The binder covers a mixed surface on a cobalamin biosynthesis protein from Pseudomonadota. On one side, a target helix presents valines and a tyrosine. On the other, strands and loops offer a hydrophobic patch, exposed backbone and several charged side chains.

Target sequence: MKIALGIGCDRGTPAETIAQAVVEALTLARVDLADVASVASITLKADEPGLLVLAAQRGWDIVFYRPDELAAVPVPNPSEVVRRYTGTPSVSEAAALLAAEADDGAPALLVEKHKFRGTDGRSATVSIACCAELS

Starting design, a 72-residue minibinder: GKERLLRMAAMTSNFFRDMYEEKGDPKYKEKSERLKREGEEVEANDDLTDEQIAAYYQYFKDQLEDVAFNGN

The predicted pose of the binder on its target:
Amino acid sequence: MKIALGIGCDRGTPAETIAQAVVEALTLARVDLADVASVASITLKADEPGLLVLAAQRGWDIVFYRPDELAAVPVPNPSEVVRRYTGTPSVSEAAALLAAEADDGAPALLVEKHKFRGTDGRSATVSIACCAELS
Amino acid sequence: GKERLLRMAAMTSNFFRDMYEEKGDPKYKEKSERLKREGEEVEANDDLTDEQIAAYYQYFKDQLEDVAFNGN
Repeated sequence: MKIALGIGCDRGTPAETIAQAVVEALTLARVDLADVASVASITLKADEPGLLVLAAQRGWDIVFYRPDELAAVPVPNPSEVVRRYTGTPSVSEAAALLAAEADDGAPALLVEKHKFRGTDGRSATVSIACCAELS
Repeated sequence: GKERLLRMAAMTSNFFRDMYEEKGDPKYKEKSERLKREGEEVEANDDLTDEQIAAYYQYFKDQLEDVAFNGN
């Protein structure tokens, strides 16, 4: 099964914190790292060193979506307050769904939001979407 | 300057008040009240250096942006 990860994080979150959030989310979804076909986040996170280090370690090319692209995606846990300040009501859920979107149909969330907080108090949030299959 | 810092502090406190009103999670109310007190302490301090003003500005901005861009 092909899956997509949507990732959000606090400023300065270390790569190991993000990696742990990813591993925990994969466990909840009962899927493996090898199932990851795509990884996405928001453009404002494109310069986060921990996210970039993790991408390099895993060989991931992370897609960064603009707030207006993310805002167009229906999600189960939106926030209008967040939308007013950022331009999108969702980051990790919308990024996962957009990254899972294929020519073939509507993707679905396997993990809506999984958050892990490291010992320095910084957190990462991971959403997992399954990629649609034609069969 | 300090005026811009105080506007950021108020915006950040109000963001968490609004999040509490939207989601009902008491962690947002506690954070809003703490940030309001911190903003009042900053306002009362007439001895802040430009460096300290810039550091406080980034602190309040980070409080808002971490929640807004981390899905909380």

The binder's first helix lay along the target helix, while its third reached across to the strands and loops. All structures and effects on binding described here were computed, not measured.

## Candidate 1: F15M/N72W

Binder Phe15 rested against target Val81, Val82 and Tyr85, while the terminal Asn72 had no steady partner. With F15M/N72W, the binder's predicted hold on the target loosened. Trp72 reached target Lys115, but Met15 kept only Tyr85, and binder Asn70 lost hydrogen bonds to the backbone of target Ser123 and Thr125. The new contact probably could not repay those losses.

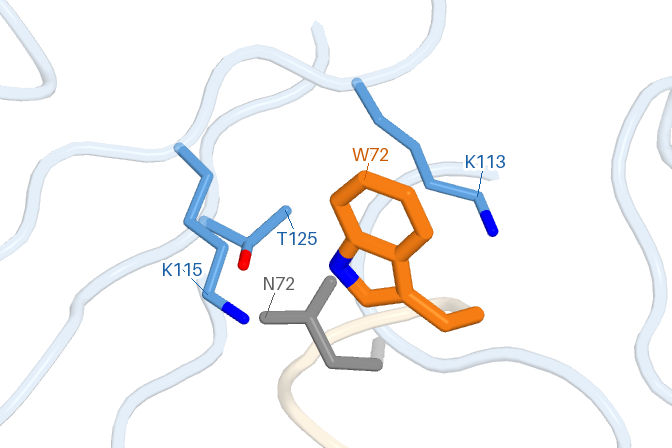
N72W near target Lys113, Lys115 and Thr125, with the old side chain in gray, the new one in orange and target residues in blue. The close-ups each come from a single predicted structure, whose polar contacts are dashed; the text follows the consensus of the predictions, so the two can differ.

## Candidate 2: K23R/A68H

Binder Lys23 hydrogen-bonded to the backbone of target Pro78, and Ala68 grazed target Val82, Thr86 and Val91. The variant showed sharply reduced predicted binding and could not be placed reliably. Histidine may be too bulky for the space around position 68, though neither swap was tried alone.

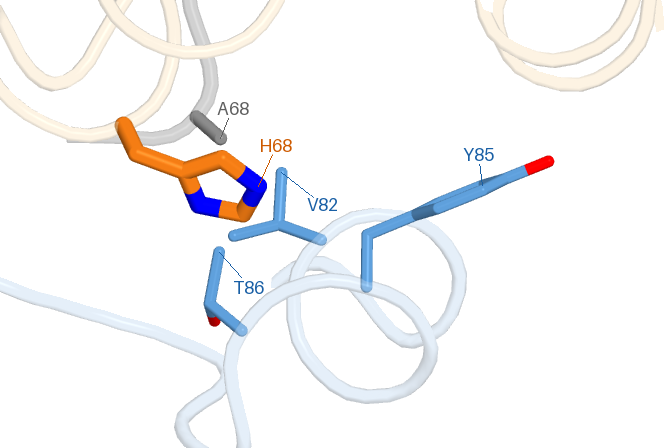
A68H laid onto the earlier pose, beside target Val82, Tyr85 and Thr86.

## Candidate 3: E22R/K23P/D62G/L64A

Binder Glu22 hydrogen-bonded to target Ser79 and the backbone of Glu80 and Val81, next to the bond from Lys23 to target Pro78. Binder Asp62 formed a salt bridge with target Arg11, and Leu64 touched target Tyr85. These swaps greatly weakened modelled binding, leaving no dependable pose. Reversing a charge, removing a salt bridge and putting proline and glycine into helices could all have contributed.

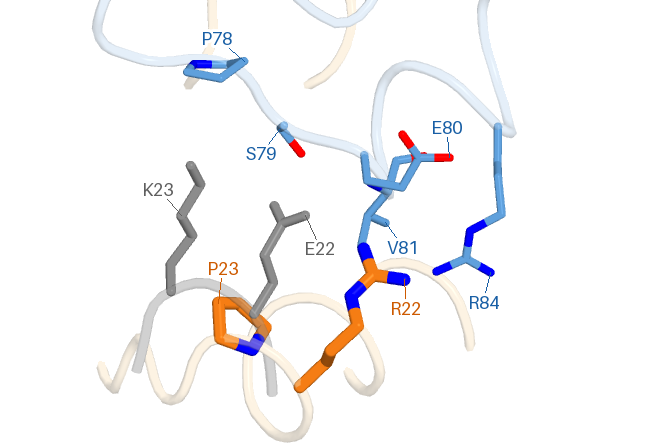
E22R/K23P laid onto the earlier pose, near target Pro78, Ser79, Glu80, Val81 and Arg84.

## Candidate 4: D18Y/Q58H/E65L/D66T

Binder Asp18 paired with target Arg84 and touched Val81, while binder Asp66 sat against target Asp10 and bonded to the Arg11 backbone. The binder's Gln58 brushed that arginine, and its Glu65 had no steady contact. All told, the variant was predicted to bind far more weakly. No clear pose emerged, so loss of the Arg84 salt bridge is only one possible cause.

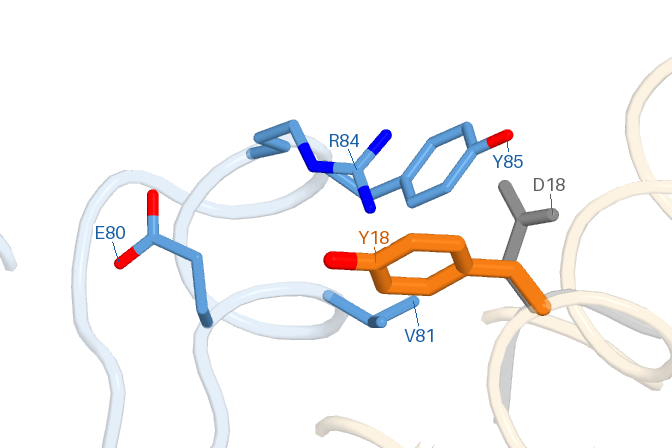
D18Y laid onto the earlier pose, among target Glu80, Val81, Arg84 and Tyr85.

## Candidate 5: D66Y/N70Y

Binder Asp66 lay beside target Asp10, and Asn70 hydrogen-bonded to target Cys9, Asp10, Ser123 and Thr125. With D66Y/N70Y, the computed hold loosened drastically, and the binder's placement became uncertain. Two large rings probably fit poorly where short polar side chains had approached the target backbone.

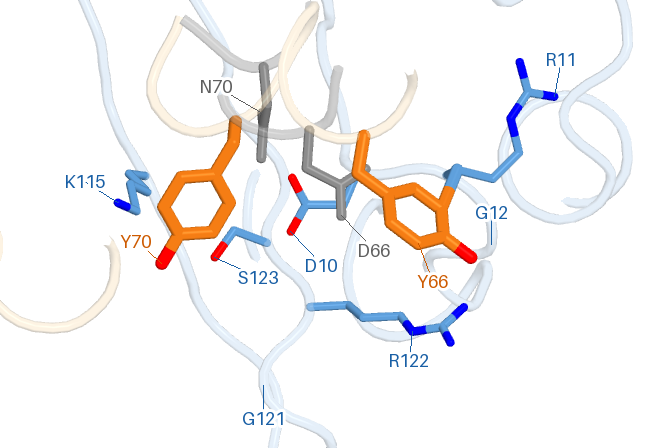
D66Y/N70Y with target residues including Asp10, Arg11, Lys115 and Ser123.

## Candidate 6: F15Y/E22G

Binder Phe15 covered target Val81, Val82 and Tyr85, and Glu22 bonded to the start of that target helix. The variant showed much poorer predicted binding, with no trustworthy pose. Glycine cannot make glutamate's side-chain bonds, and the tyrosine hydroxyl may be unwelcome against valines.

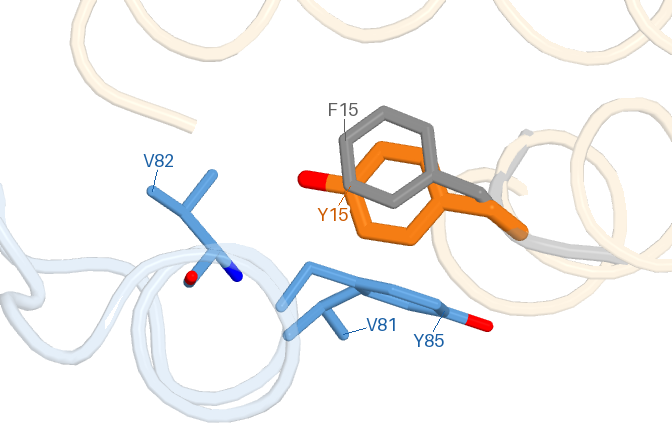
F15Y laid onto the earlier pose, against target Val81, Val82 and Tyr85.

## Candidate 7: E22Y/F69V

Binder Glu22 engaged target Ser79, Glu80 and Val81, while Phe69 lay on target Ile42, Leu44 and Thr86. The pair of swaps severely weakened expected binding. The complex could not be modelled with confidence, perhaps because a polar anchor and a hydrophobic contact were disturbed together.

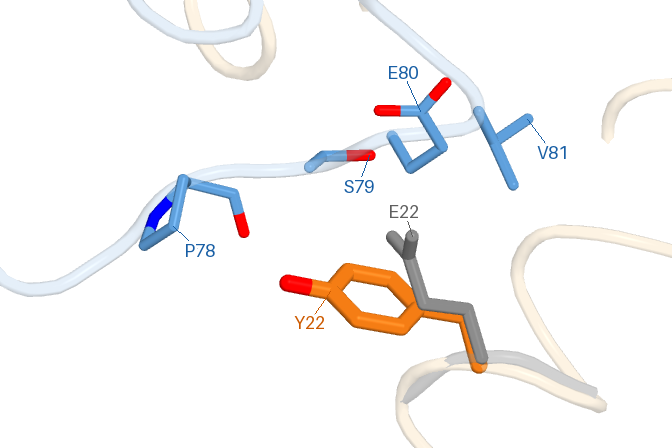
E22Y laid onto the earlier pose, beside target Pro78, Ser79, Glu80 and Val81.

## Candidate 8: M11L/F15L/M19V/Q58H

Binder Met11, Phe15 and Met19 together covered target Val81, Val82 and Tyr85, and Gln58 skimmed target Arg11. Overall, the variant was computed to bind much more weakly and found no reliable placement. The first-helix swaps were all hydrophobic, which suggests that shape and reach matter there too, although Q58H may share the blame.

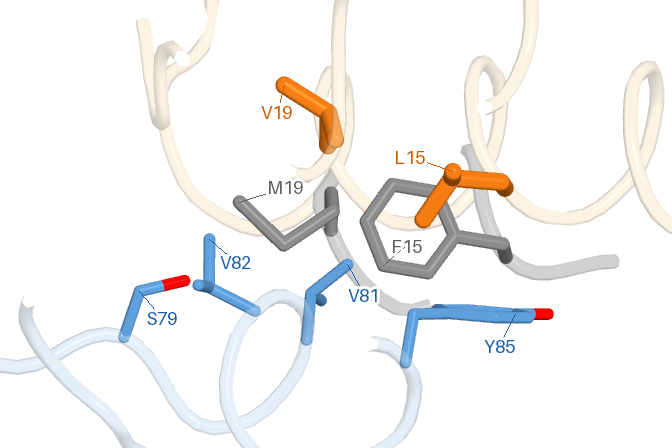
F15L/M19V with target Ser79, Val81, Val82 and Tyr85.

## Candidate 9: N14D/D66N

Binder Asn14 lightly touched target Tyr85, and Asp66 held its negative charge close to target Asp10. With N14D/D66N, the predicted hold tightened, and this replaced the starting design as the best design so far. Asp14 remained peripheral, while Asn66 kept both the Asp10 contact and the bond to the target Arg11 backbone. Relief of charge repulsion without a change of shape is the likely reason, though D66N was not isolated.

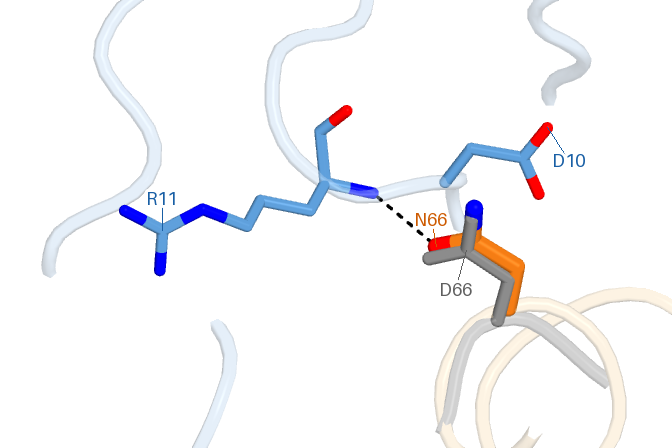
D66N beside target Asp10 and Arg11.

## Candidate 10: F15Y/F69Q

Binder Phe15 sat on target Val81, Val82 and Tyr85, and Phe69 on target Ile42, Leu44, Thr86 and Val91. The variant showed greatly reduced binding in the model and had no convincing pose. Both swaps brought polar groups to largely nonpolar surfaces, where shedding water would probably be costly.

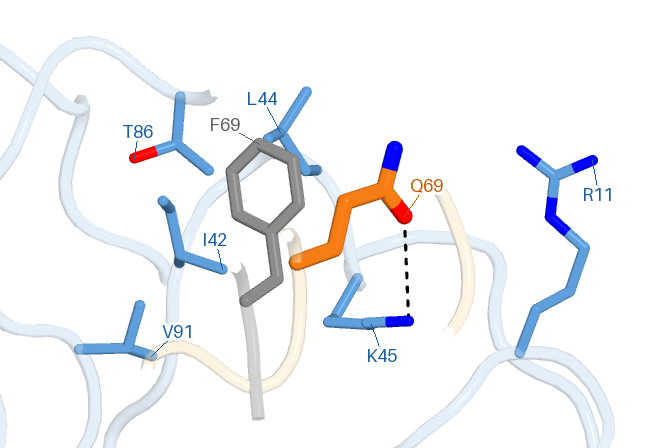
F69Q with target Arg11, Ile42, Leu44, Lys45, Thr86 and Val91.

## Candidate 11: E3A/T12S/F16L/Y56H

None of binder Glu3, Thr12, Phe16 or Tyr56 touched the target consistently. Together the swaps strengthened predicted binding, and all four were carried forward. The new residues made no steady contact either, although binder Glu65 gained packing and a hydrogen bond with target Tyr85. The helices may have settled differently, but the contacts do not clearly explain the gain.

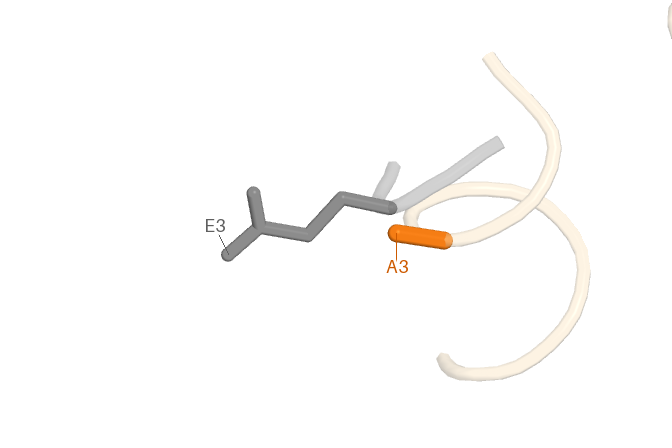
E3A, with no target residue close enough to be drawn.

## Candidate 12: M11L/N70D/G71A/N72S

Binder Met11 touched target Tyr85, and Asn70 bonded to target Asp10, Ser123 and Thr125. In the binder's tail, Gly71 grazed target Lys113 and Lys115, and Asn72 had no steady partner. In sum, the variant was expected to bind far more weakly.

Leu11 lost Tyr85, and Asp70 gave up the hydrogen bonds while bringing a like charge near Asp10. Those costs apparently outweighed new backbone bonds from Ala71 to target Lys113 and from Ser72 to target Val91 and Ser92.

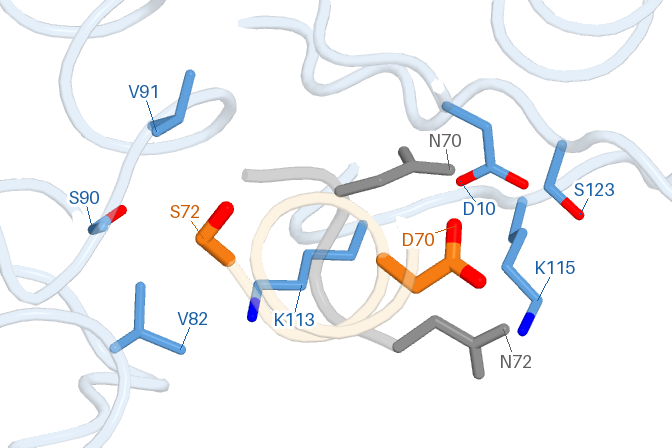
N70D/N72S with target residues including Asp10, Ser90, Val91, Lys115 and Ser123.

## Candidate 13: L64F

Binder Leu64 leaned on target Tyr85. With L64F, the modelled hold tightened, and the swap joined the best design so far. Phe64 reached target Thr86 as well as Tyr85. Binder Asp18 gained a hydrogen bond to that tyrosine, while binder Glu65 lost contact with it. The broader ring probably covers this part of the target helix more fully.

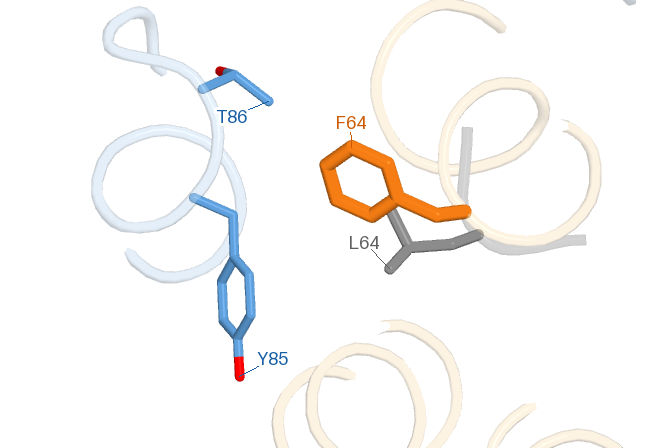
L64F against target Tyr85 and Thr86.

## Candidate 14: E65Y/F69L

Binder Glu65 now paired with target Arg11 and touched Leu44, while Phe69 lay on target Ile42, Leu44 and Thr86. The variant showed improved predicted binding, and both swaps were kept.

Tyr65 only grazed Leu44. Leu69 retained Ile42 and Leu44 but traded Thr86 for target Lys45 and Val91. Binder Asp62 took up a salt bridge with Arg11, binder Gln58 settled against the same arginine, and binder Asn70 gained a backbone bond to target Lys115, though Gly71 lost one to target Lys113. Leucine may have let the third helix seat better.

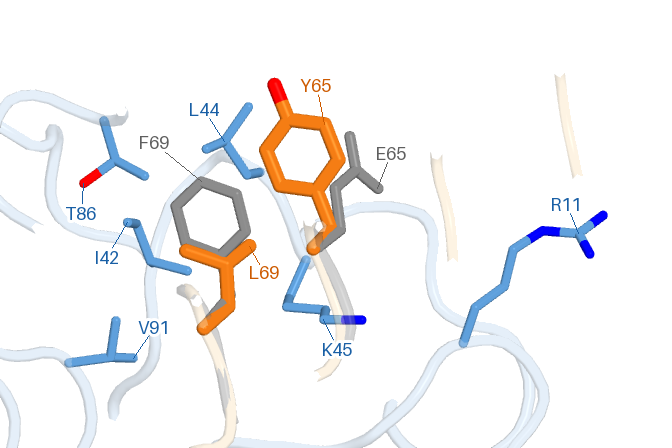
E65Y/F69L with target Arg11, Ile42, Leu44, Lys45, Thr86 and Val91.

## Candidate 15: E22I/D62F

Binder Glu22 bonded to target Ser79, Glu80 and Val81, and Asp62 paired with target Arg11. The effect on computed binding was to weaken it greatly, and no credible pose remained. Hydrophobic side chains can replace neither interaction, so the binder probably lost a polar anchor on each contacting helix.

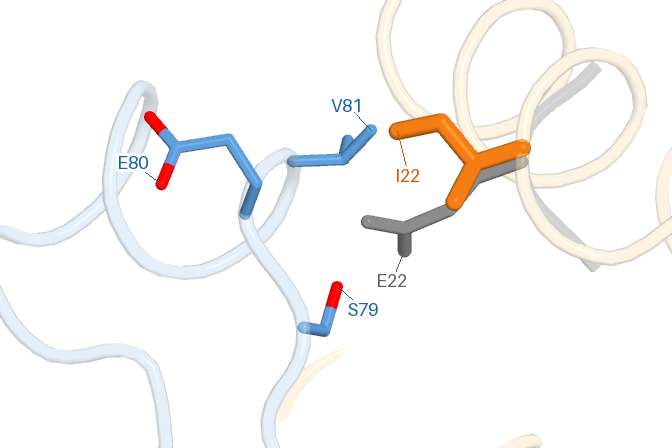
E22I laid onto the earlier pose, near target Ser79, Glu80 and Val81.

## Candidate 16: D14E

Binder Asp14 made only glancing contact with target Tyr85. All told, the D14E variant was predicted to bind about as well as before, and Asp14 stayed. Glu14 was equally peripheral, and binder Asp18 lost its packing against Tyr85 at no evident cost. Side-chain length seems to matter little at this edge.

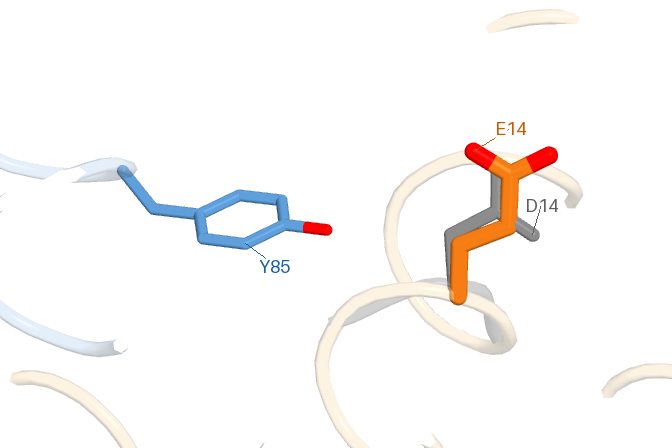
D14E beside target Tyr85.

## Candidate 17: E22Q

Binder Glu22 hydrogen-bonded to target Ser79 and the backbone of Glu80 and Val81. With E22Q, the predicted hold loosened dramatically. Gln22 kept the Ser79 bond and still touched Val81, but lost the backbone bonds. The pose shifted, breaking contacts from binder Lys23, Leu69 and Asn70 to target Pro78, Ile42 and Lys115, respectively.

The first turn of a helix exposes backbone NH groups that suit a negative carboxylate. A neutral amide probably caps them poorly, an explanation consistent with the losses in every other candidate that replaced Glu22.

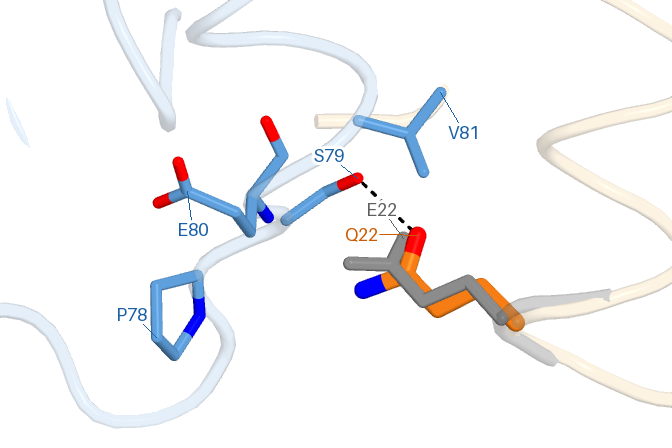
E22Q with target Pro78, Ser79, Glu80 and Val81.

## Candidate 18: A44E/L69F

Ala44, on the binder's second helix, had no steady target contact, while Leu69 touched target Ile42, Leu44, Lys45 and Val91. The variant showed far weaker modelled binding. Binder Glu44 found no target partner, and Phe69 returned to Thr86 at the expense of Lys45 and Val91. Binder Asn70 lost bonds to target Lys115 and Ser123, and binder Gln58 left target Arg11. This supports a preference for leucine, though an effect of A44E cannot be excluded.

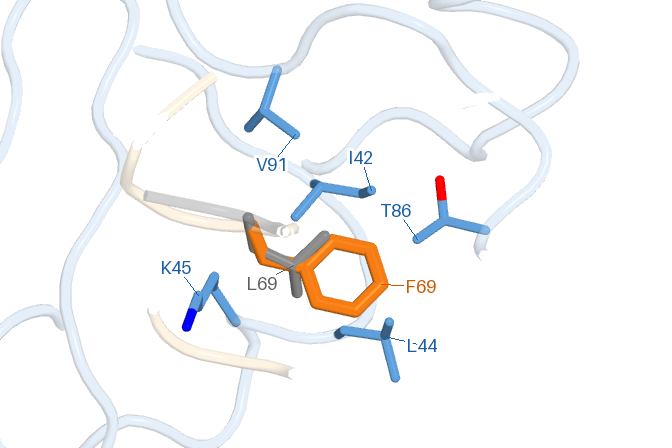
L69F among target Ile42, Leu44, Lys45, Thr86 and Val91.

## Candidate 19: D62E

Binder Asp62 lay against target Arg11 in a salt bridge. D62E weakened predicted binding and was not kept. Glu62 still touched Arg11 but lost the bridge, suggesting that the extra carbon misplaced the charge. Binder Asp18, Gln58 and Leu69 also lost some packing, which new tail contacts with target Val82, Val91 and Lys113 apparently did not offset.

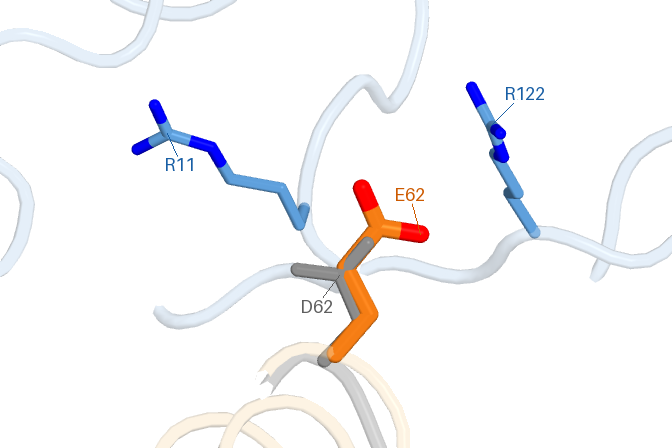
D62E near target Arg11 and Arg122.

## The resulting design

The best design overall was candidate 14, carrying E3A/T12S/N14D/F16L/Y56H/L64F/E65Y/D66N/F69L. It was predicted to bind far better than the starting design, with a confidently modelled interface.

Final sequence: GKARLLRMAAMSSDFLRDMYEEKGDPKYKEKSERLKREGEEVEANDDLTDEQIAAHYQYFKDQFYNVALNGN

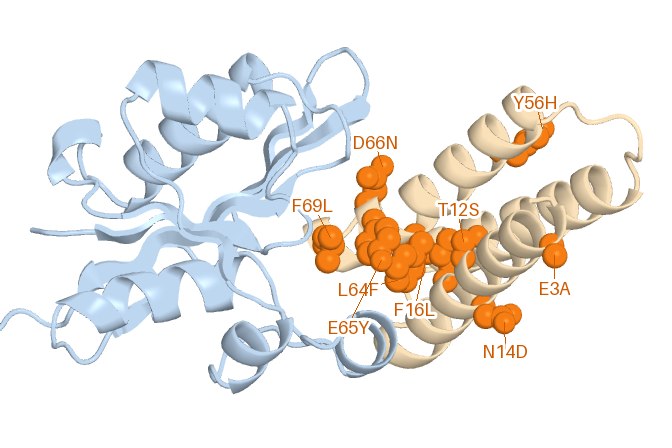
The final complex, with the target in pale blue, the binder in pale orange and side chains that differ from the start as orange spheres.

## What this target wants

On the binder's first helix, the predictions most clearly favor Glu22 capping the target helix at Glu80 and Val81, where even glutamine fell well short. They also favor keeping binder Met11, Phe15 and Met19 over target Val81, Val82 and Tyr85, and Asp18 beside target Arg84, although these were changed only in combinations.

On the third helix, they favor a short acid at 62 for target Arg11, phenylalanine at 64 for target Tyr85 and Thr86, and probably leucine at 69 for the patch around target Ile42 and Leu44. Near target Asp10, small neutral amides at 66 and 70 appear best, with Asn70 bonding into the neighbouring target strand.

The predictions argue against negative charge beside target Asp10, polar groups on the hydrophobic patches, and bulky replacements for the polar anchors. Extra contacts from the binder's tail did not compensate when those central interactions were lost.